# Shaping an antibody against a halobacterial protein

Let's begin with our starting design, an antibody Fv that sits across a largely helical, acidic face of its target, a Colicin D immunity protein domain-containing protein from Halobacteria.

Target: MNDKDIIQKYSKLIQRFIQNETTASEFSDEYLDEFIEEDGEFSEETYEILQNMFAEAEAYCENPELRGERDIGEAELRNVATETATKLEQRLKDTDC

Starting design: VH: EVQLQQSGAELVRPGASVKLSCTASGFSVRGLLLHWVKQRPEQGLEWIGRIVMFIGLIRYAPKFQDKATITADTSSNTAYLQLSSLTSEDTAVYYCTRMLRRKRWSGVYWGQGTTLTVSS VL: DIQMTQTTSSLSASLGDRVTISCRASQDVSNYLNWYQQKPDGTVKLLIYYASNLYSGVPSRFSGSGSGTDYSLTISNLEQEDIATYFCQQTYAFPFTFGGGTKVEIK

Folding the sequences together gives this model.
């Protein structure tokens, strides 16, 4: 699987969340499960984008009473997801042109 | 084949520091997320923290924030657990493990454990 | 922190018995609950993840059940190799926490 295929796969996951087709918990679960088993061949630039999103998805804690200093809620997760989607879109343009 | 190989047993004096290691073989750095777990016979298992090796992202259990320092050397696929100001409470077996959080689990591995004895 | 309690610290059973090990969380962990086996030599293996999913390579006599705060591991036909200590673990929230363990012995 190359950069284009990887970017399209993760962008689809992220867009479903941004468009409220999945909950924050469902998105976090799906992203973490998909990324931790990822063994495709793609650039380090793409990998860095994806693993940053992984770190933020892992920090998501649904229950505010259980959030530690380094945990985030849904609003923060949505902000990072939007930023990640933008970075992936730019990355796709860089690989095509 | 993926393996987590831990460093050998340690016997140290109170007040000293020790650095334990865990080396992953047969494993891509990209998927390498390692946890440290402490086991004392009468206290059970305690999660110390974890590192996402590629980006150096570290999280500690609050109980261990002032006791433990987790580091890594990605060129050798090795994670380290440093324990400072050792006391008898630090006597335990320490495991490194790749454990997950979510609904689909594959690639879960445990190291063989490292026995640490803190004795005067 | 979420506390995990295994009330039974030790049990003895006969070969072929059905054995059930219980685990209670101090609050809802939404099935983010795993079961581990630790052999007497210290070797640790994952048995069950997400409350009820059998990990690859684990014999089908192992099963997990429960939800919310109450979870169980069942061994349907106890074998000699099942002599071990069994731990539950929650991964719902950091810090991850373990039950105190249940040691299984053969009569």
């Amino acid at each position: 699987m190359n950069d284009k295929d990887i970017i399209q796969k993760y962008s689809k996951l992220i867009q479903r969340f941004i468009q409220n087709e999945t909950t924050a918990s469902e998105f976090s679960d799906e992203y973490l499960d998909e990324f931790i088993e990822e063994d495709g061949e793609f650039s380090e630039e793409t990998y860095e984008i994806l693993q940053n999103m992984f770190a933020e998805a892992e920090a998501y804690c649904e229950n505010p009473e259980l959030r530690g200093e380094r945990d985030i809620g849904e609003a923060e997760l949505r902000n990072v997801a939007t930023e990640t989607a933008t970075k992936l879109e730019q990355r796709l343009k860089d690989t095509d042109c | 084949e993926v393996q987590l190989q831990q460093s050998g047993a340690e016997l140290v004096r109170p007040g000293a520091s020790v650095k334990l290691s865990c080396t992953a073989s047969g494993f891509s750095v990209r998927g390498l997320l390692l946890h440290w777990v402490k086991q004392r016979p009468e206290q059970g298992l305690e999660w110390i923290g974890r590192i996402v090796m590629f980006i150096g992202l570290i999280r500690y259990a609050p109980k261990f924030q002032d006791k433990a320092t987790i580091t890594a050397d990605t060129s050798s696929n090795t994670a380290y657990l440093q324990l400072s100001s050792l006391t008898s409470e630090d006597t335990a077996v320490y495991y490194c493990t790749r454990m997950l959080r979510r609904k689909r689990w594959s690639g879960v591995y445990w190291g063989q454990g490292t026995t640490l004895t803190v004795s005067s | 922190d979420i506390q995990m309690t295994q009330t039974t610290s030790s049990l003895s059973a006969s070969l072929g018995d059905r054995v059930t090990i219980s685990c209670r969380a101090s609050q809802d962990v939404s099935n983010y609950l795993n079961w581990y086996q630790q052999k007497p030599d210290g070797t640790v293996k994952l048995l069950i993840y997400y409350a009820s999913n059998l990990y690859s390579g684990v014999p089908s006599r192992f099963s997990g059940s429960g939800s919310g705060t109450d979870y169980s591991l069942t061994i349907s036909n106890l074998e000699q190799e099942d002599i071990a200590t069994y731990f539950c673990q929650q991964t719902y929230a950091f810090p991850f926490t373990f039950g105190g363990g249940t040691k299984v012995e053969i009569k």

Every structure and outcome here is a computer prediction, with no experiment behind it. H: and L: mark the antibody's heavy and light chains, each numbered sequentially, and unprefixed residues belong to the target.

In the middle of the interface, H:L33, H:V52 and H:L100 cover the hydrophobic I36 and F54. Around them, basic heavy-chain residues pair with D29, D33, E34, E44, E58 and D71. The light chain gathers around L66 and also reaches D29 and E58. We make each mutant from the best design so far and compare it with that design.

## 1. H:F54→N + L:Y92→F

H:F54, in CDR-H2, grazes Y47 and Q51, while L:Y92, in CDR-L3, rests against L66. This pair of substitutions likely disfavors complex formation in the model, so we drop it. The asparagine hydrogen-bonds to Y47, and the new phenylalanine still meets L66. These contacts don't explain the decline, and we can't assign it to either substitution.

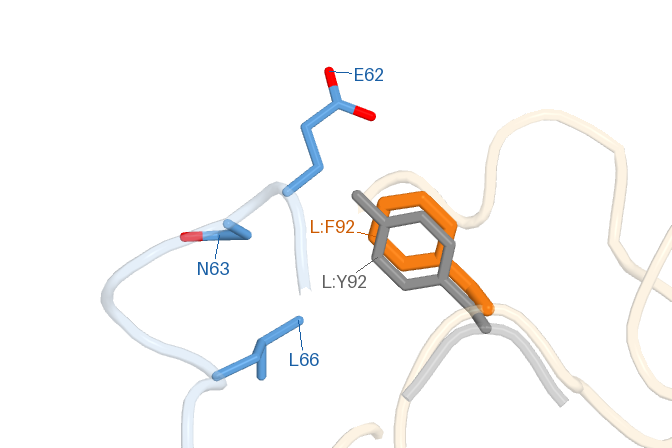
L:Y92→F near E62, N63 and L66, with the old side chain gray, the new one orange and target residues blue. Here and below, any dashes link polar atoms that lie close in one sampled model; a bond that most other predictions lack is treated as absent in the text.

## 2. H:S106→G

This CDR-H3 serine hydrogen-bonds to E37. Here glycine keeps predicted binding steady, and we stay with serine. Glycine only brushes E37, but H:R98 gains a salt bridge to it, which may compensate.

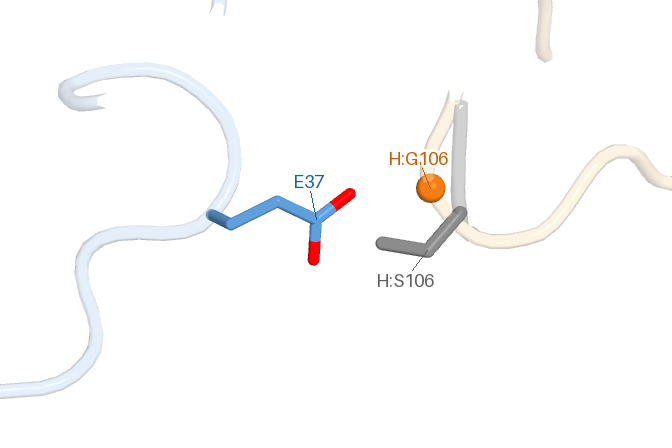
H:S106→G beside E37.

## 3. H:R30→A

From CDR-H1, this arginine lies against F42 and Y47, hydrogen-bonds to the F42 backbone and pairs with E44. The prediction places the alanine mutant below the best design so far, so arginine stays. Alanine touches only F35, and CDR-H3 loses polar contacts too. The site probably needs a long, positive side chain.

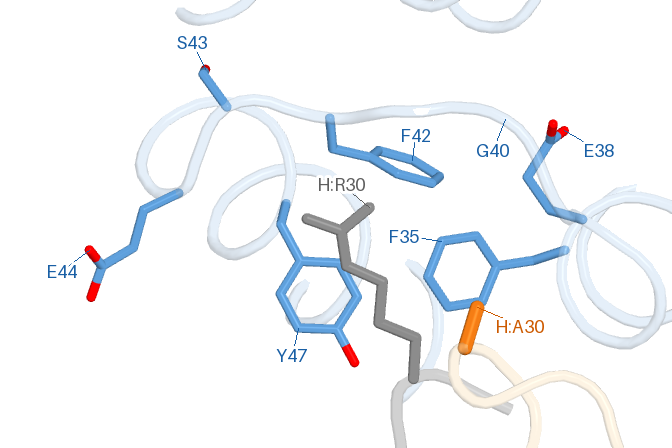
H:R30→A with F35, F42, E44 and Y47.

## 4. L:Y32→N

Over in CDR-L1, this tyrosine leans on D29 and hydrogen-bonds to it. Note that asparagine is expected to weaken the complex, so we set it aside. It makes no lasting target contact, presumably because it is too short to reach D29.

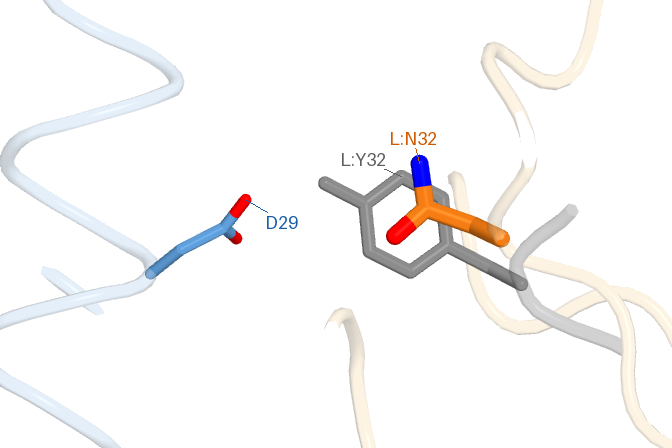
L:Y32→N beside D29.

## 5. L:Y32→A

We take the same tyrosine, again bonded to D29. Alanine likely disfavors formation of the modelled complex, and tyrosine stays. Contact with the target disappears again. With polar and nonpolar replacements both falling short, the ring's reach and its hydroxyl seem to be what this position needs.

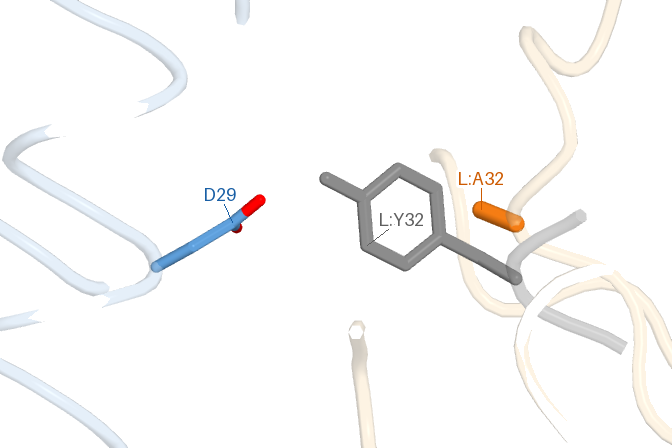
L:Y32→A beside D29.

## 6. H:R59→Y

This CDR-H2 arginine forms a salt bridge with D71 and lies along R70, bonding to its backbone. Here tyrosine lowers predicted binding sharply, so we retain the starting design. The ring still touches R70, but both polar interactions go, as does the distant bridge from H:R30 to E44. A neutral ring is probably a poor substitute for a positive charge facing D71.

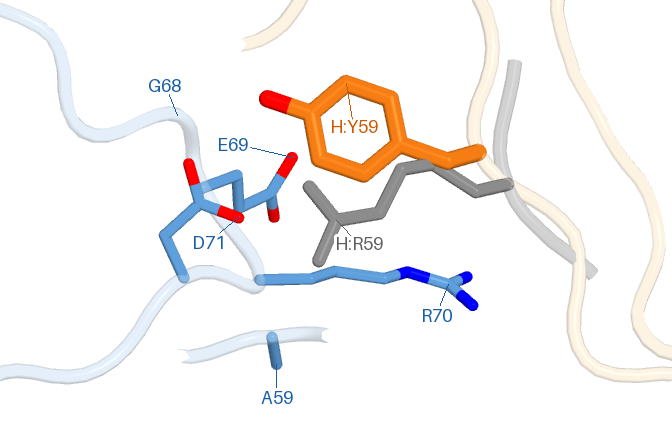
H:R59→Y with R70 and D71.

## 7. H:V52→I + H:R102→L

H:V52, in CDR-H2, sits on F54. H:R102, in CDR-H3, hydrogen-bonds to S28, pairs with D29 and touches L32. The computed ranking puts this mutant above the best design so far, and we carry both substitutions forward.

Isoleucine's extra carbon extends its contact to A55, while leucine has no stable target partner. Elsewhere, H:R98 settles against I36 and bridges to E37. Those gains may outweigh the lost arginine contacts, though we can't credit either substitution alone.

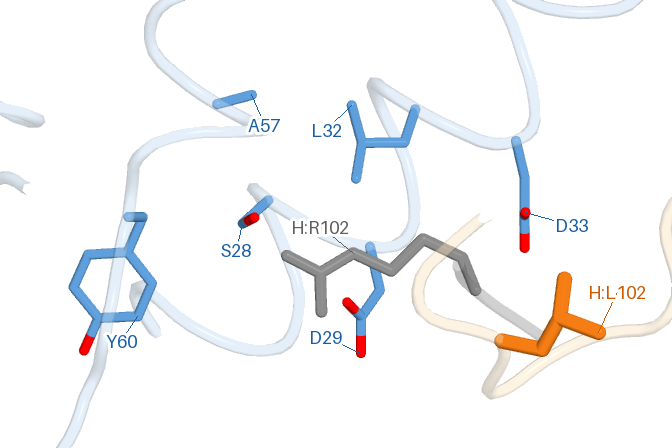
H:R102→L with S28, D29 and L32.

## 8. L:A93→F

This small CDR-L3 residue touches L66. We should expect phenylalanine to weaken the complex, so alanine stays. The ring actually reaches more of the target, adding A59, C61 and D71, but H:R30 and H:R98 lose hydrogen bonds to the target's backbone. Perhaps bulk at one edge disturbs the fit at the other.

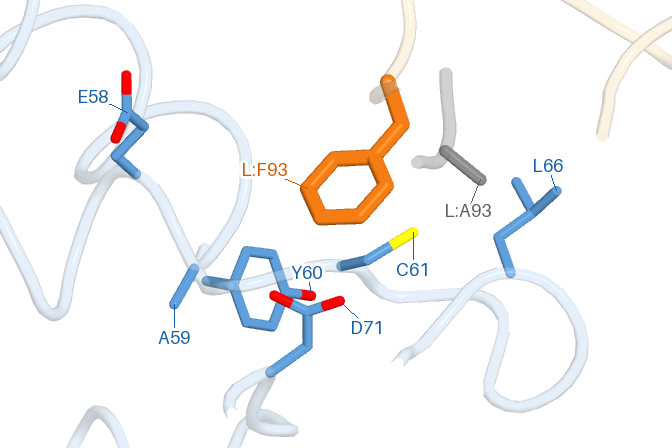
L:A93→F among A59, C61, L66 and D71.

## 9. H:R98→G

At the base of CDR-H3, this arginine contacts I36, bonds to its backbone and pairs with E37. Glycine is predicted to strongly disfavor complex formation, and we discard it. The position loses its hold on the target, the antibody shifts, and H:R30 loses contacts as well. That suggests the arginine helps set the whole orientation.

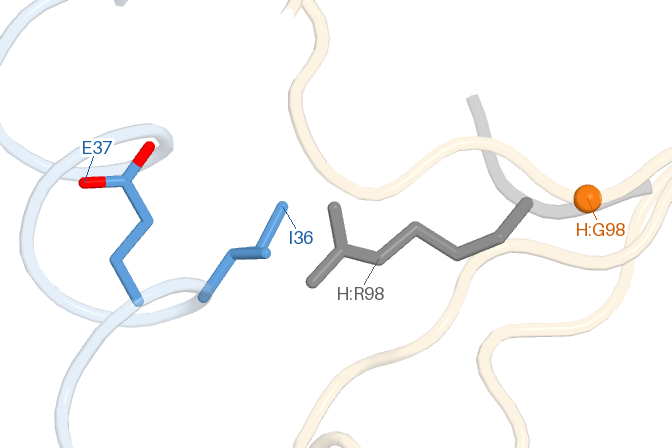
H:R98→G with I36 and E37.

## 10. H:V29→S

Back in CDR-H1, this valine only skims Y47. Here serine raises predicted binding, and we adopt it. It hydrogen-bonds to the I36 backbone, a bond that H:R98 now gives up, and nestles against E37 and E38. A polar side chain seems to suit this spot, where valine's hydrocarbon has no hydrogen bond to offer.

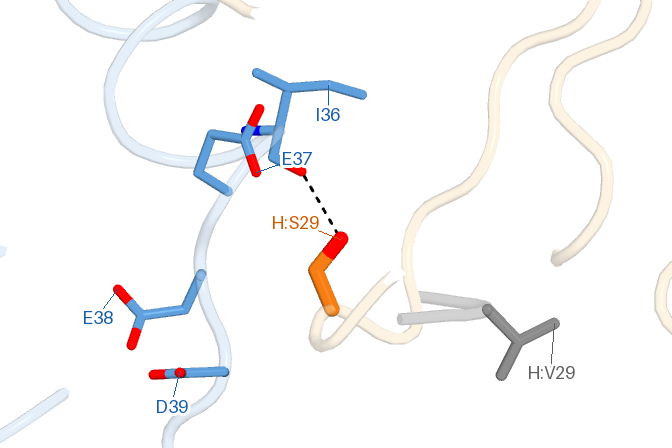
H:V29→S near I36, E37 and E38, with the old binder overlaid on the new pose.

## 11. H:R30→K + H:R104→K

H:R30 engages F42, E44 and Y47, while H:R104, in CDR-H3, now bridges to E30 and touches D33. The calculation places this mutant level with the best design so far, and we keep the arginines.

H:K30 loses E44 but stays against F42 and Y47, adding E38 and a bond to the G40 backbone. H:K104 preserves the E30 bridge. Length and charge may matter more here than arginine itself, although opposing effects could be cancelling.

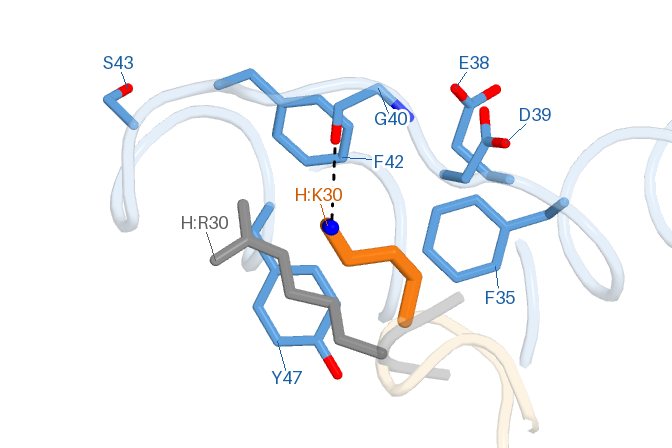
H:R30→K with E38, G40, F42 and Y47.

## 12. H:S28→Y + H:R101→Q

H:S28, in CDR-H1, just brushes D39. H:R101, in CDR-H3, pairs with D29 and hydrogen-bonds to the target's S28 and the backbones of A57, E58 and Y60. Notice that this combination is expected to weaken the complex, so neither substitution goes forward.

Tyrosine still only brushes D39, and glutamine retains just the E58 backbone bond. Losing the arginine's network is the likelier cause, but this mutant doesn't isolate it.

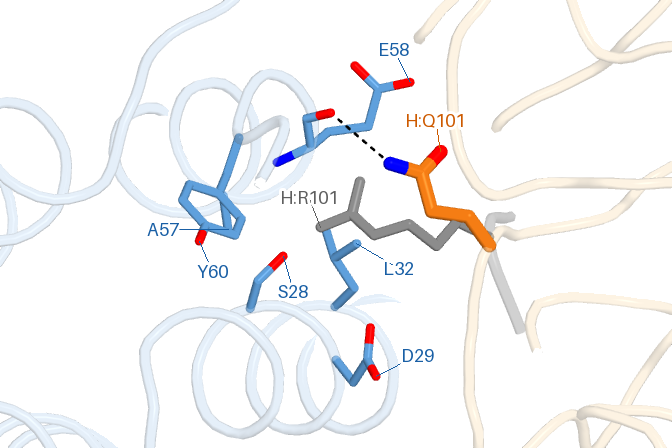
H:R101→Q with the target's S28, D29, A57, E58 and Y60.

## 13. H:K103→H

This CDR-H3 lysine now rests against D29 without a salt bridge. Histidine likely favors complex formation in the model, and we carry it forward. It hardly touches the target, only grazing D33, but its neighbors gain: H:L100 meets D33, H:L102 meets D29, and the H:R104 backbone bonds to D33. The benefit may come from how the whole loop settles.

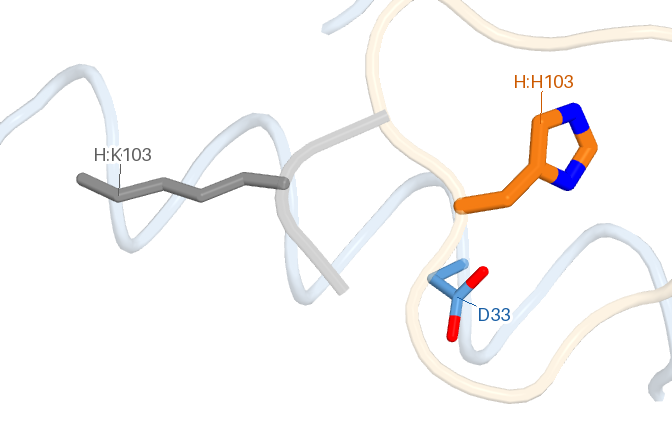
H:K103→H beside D33, with the old binder overlaid on the new pose.

## 14. H:R98→L

We return to the arginine that lies against I36 and bridges to E37. Here leucine lowers computed binding greatly, so arginine stays. Leucine preserves the I36 contact but loses the bridge, and H:L100 comes away from L32 and D33. Together with the glycine mutant, this suggests that the position needs charge as well as bulk.

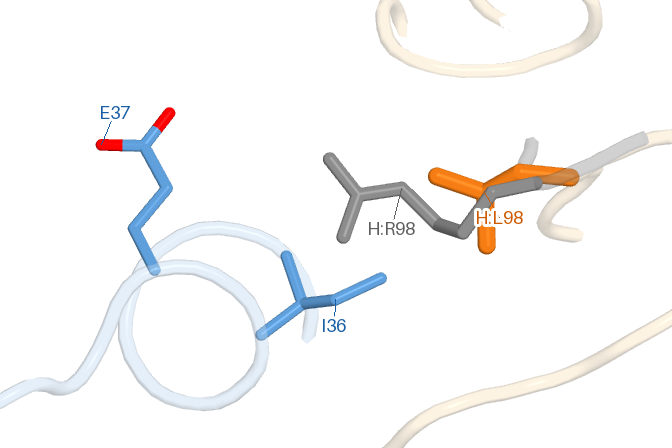
H:R98→L with I36 and E37.

## 15. H:S29→N

Our adopted CDR-H1 serine hydrogen-bonds to the I36 backbone. The prediction ranks asparagine about even with the best design so far, and serine remains. Asparagine bonds instead to the F35 backbone and to Y47, which it also rests against. Apparently either small polar residue can find a partner here.

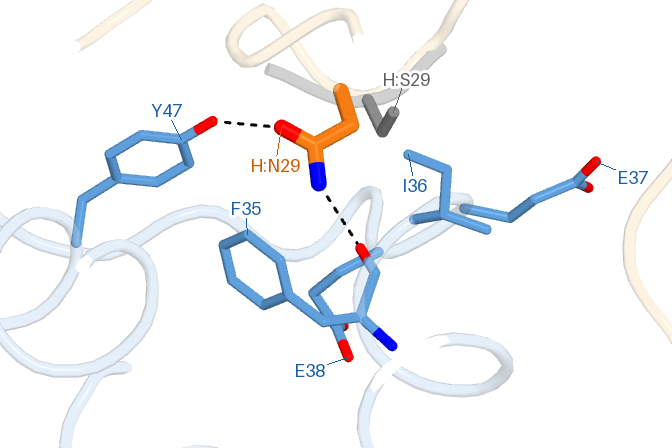
H:S29→N with F35, I36 and Y47.

## 16. H:R59→W + L:Y32→A

H:R59 pairs with D71 from CDR-H2, and L:Y32 holds D29 from CDR-L1. Together, these substitutions are expected to weaken the complex severely, and we take neither. Tryptophan merely skims G68, R70 and D71, while alanine makes no sustained contact. H:R101 trades D29 for D71, and H:H103 picks up D29. Both substitutions probably contribute, given the earlier single mutants at these positions.

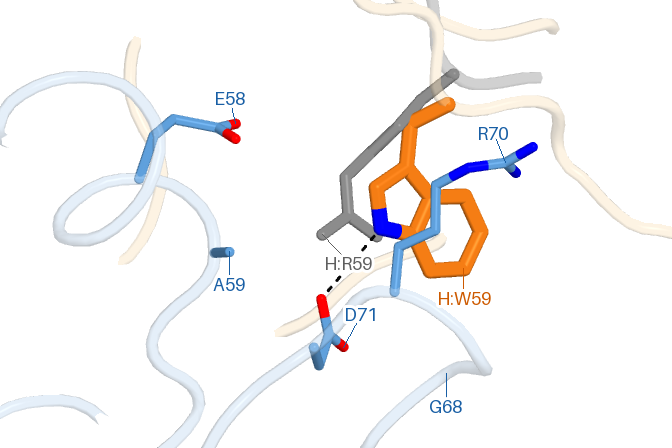
H:R59→W with G68, R70 and D71.

## What this target wants

Our best design overall is mutant 13, carrying H:V29→S + H:V52→I + H:R102→L + H:K103→H. It ranks far above the start, with a confidently predicted interface.

Final design: VH: EVQLQQSGAELVRPGASVKLSCTASGFSSRGLLLHWVKQRPEQGLEWIGRIIMFIGLIRYAPKFQDKATITADTSSNTAYLQLSSLTSEDTAVYYCTRMLRLHRWSGVYWGQGTTLTVSS VL: DIQMTQTTSSLSASLGDRVTISCRASQDVSNYLNWYQQKPDGTVKLLIYYASNLYSGVPSRFSGSGSGTDYSLTISNLEQEDIATYFCQQTYAFPFTFGGGTKVEIK

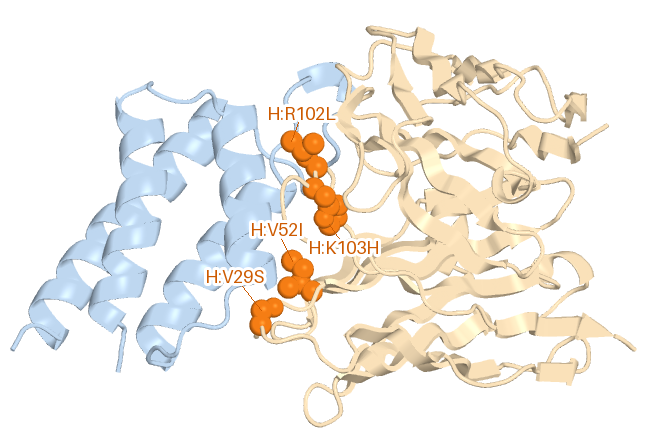
The whole final complex, with the target pale blue, the binder pale orange and side chains that differ from the start as orange spheres.

So what do the predictions favor? Above all, they favor arginine at H:98, facing E37, and at H:59, facing D71. They also favor a long, basic side chain at H:30, tyrosine at L:32 to reach D29 and, less certainly, arginine at H:101. These surround a hydrophobic center, where H:L33, H:I52 and H:L100 cover I36, F54 and A55. At H:29, the preference is for a small polar residue that can bond to the target's backbone.

Even this acidic target doesn't reward positive charge everywhere: histidine outranks lysine at H:103, and leucine serves at H:102, at least alongside H:I52. The predictions argue against neutralizing the anchoring arginines, shortening L:Y32 or putting a bulky ring at L:93, where more local contact comes with lost hydrogen bonds elsewhere.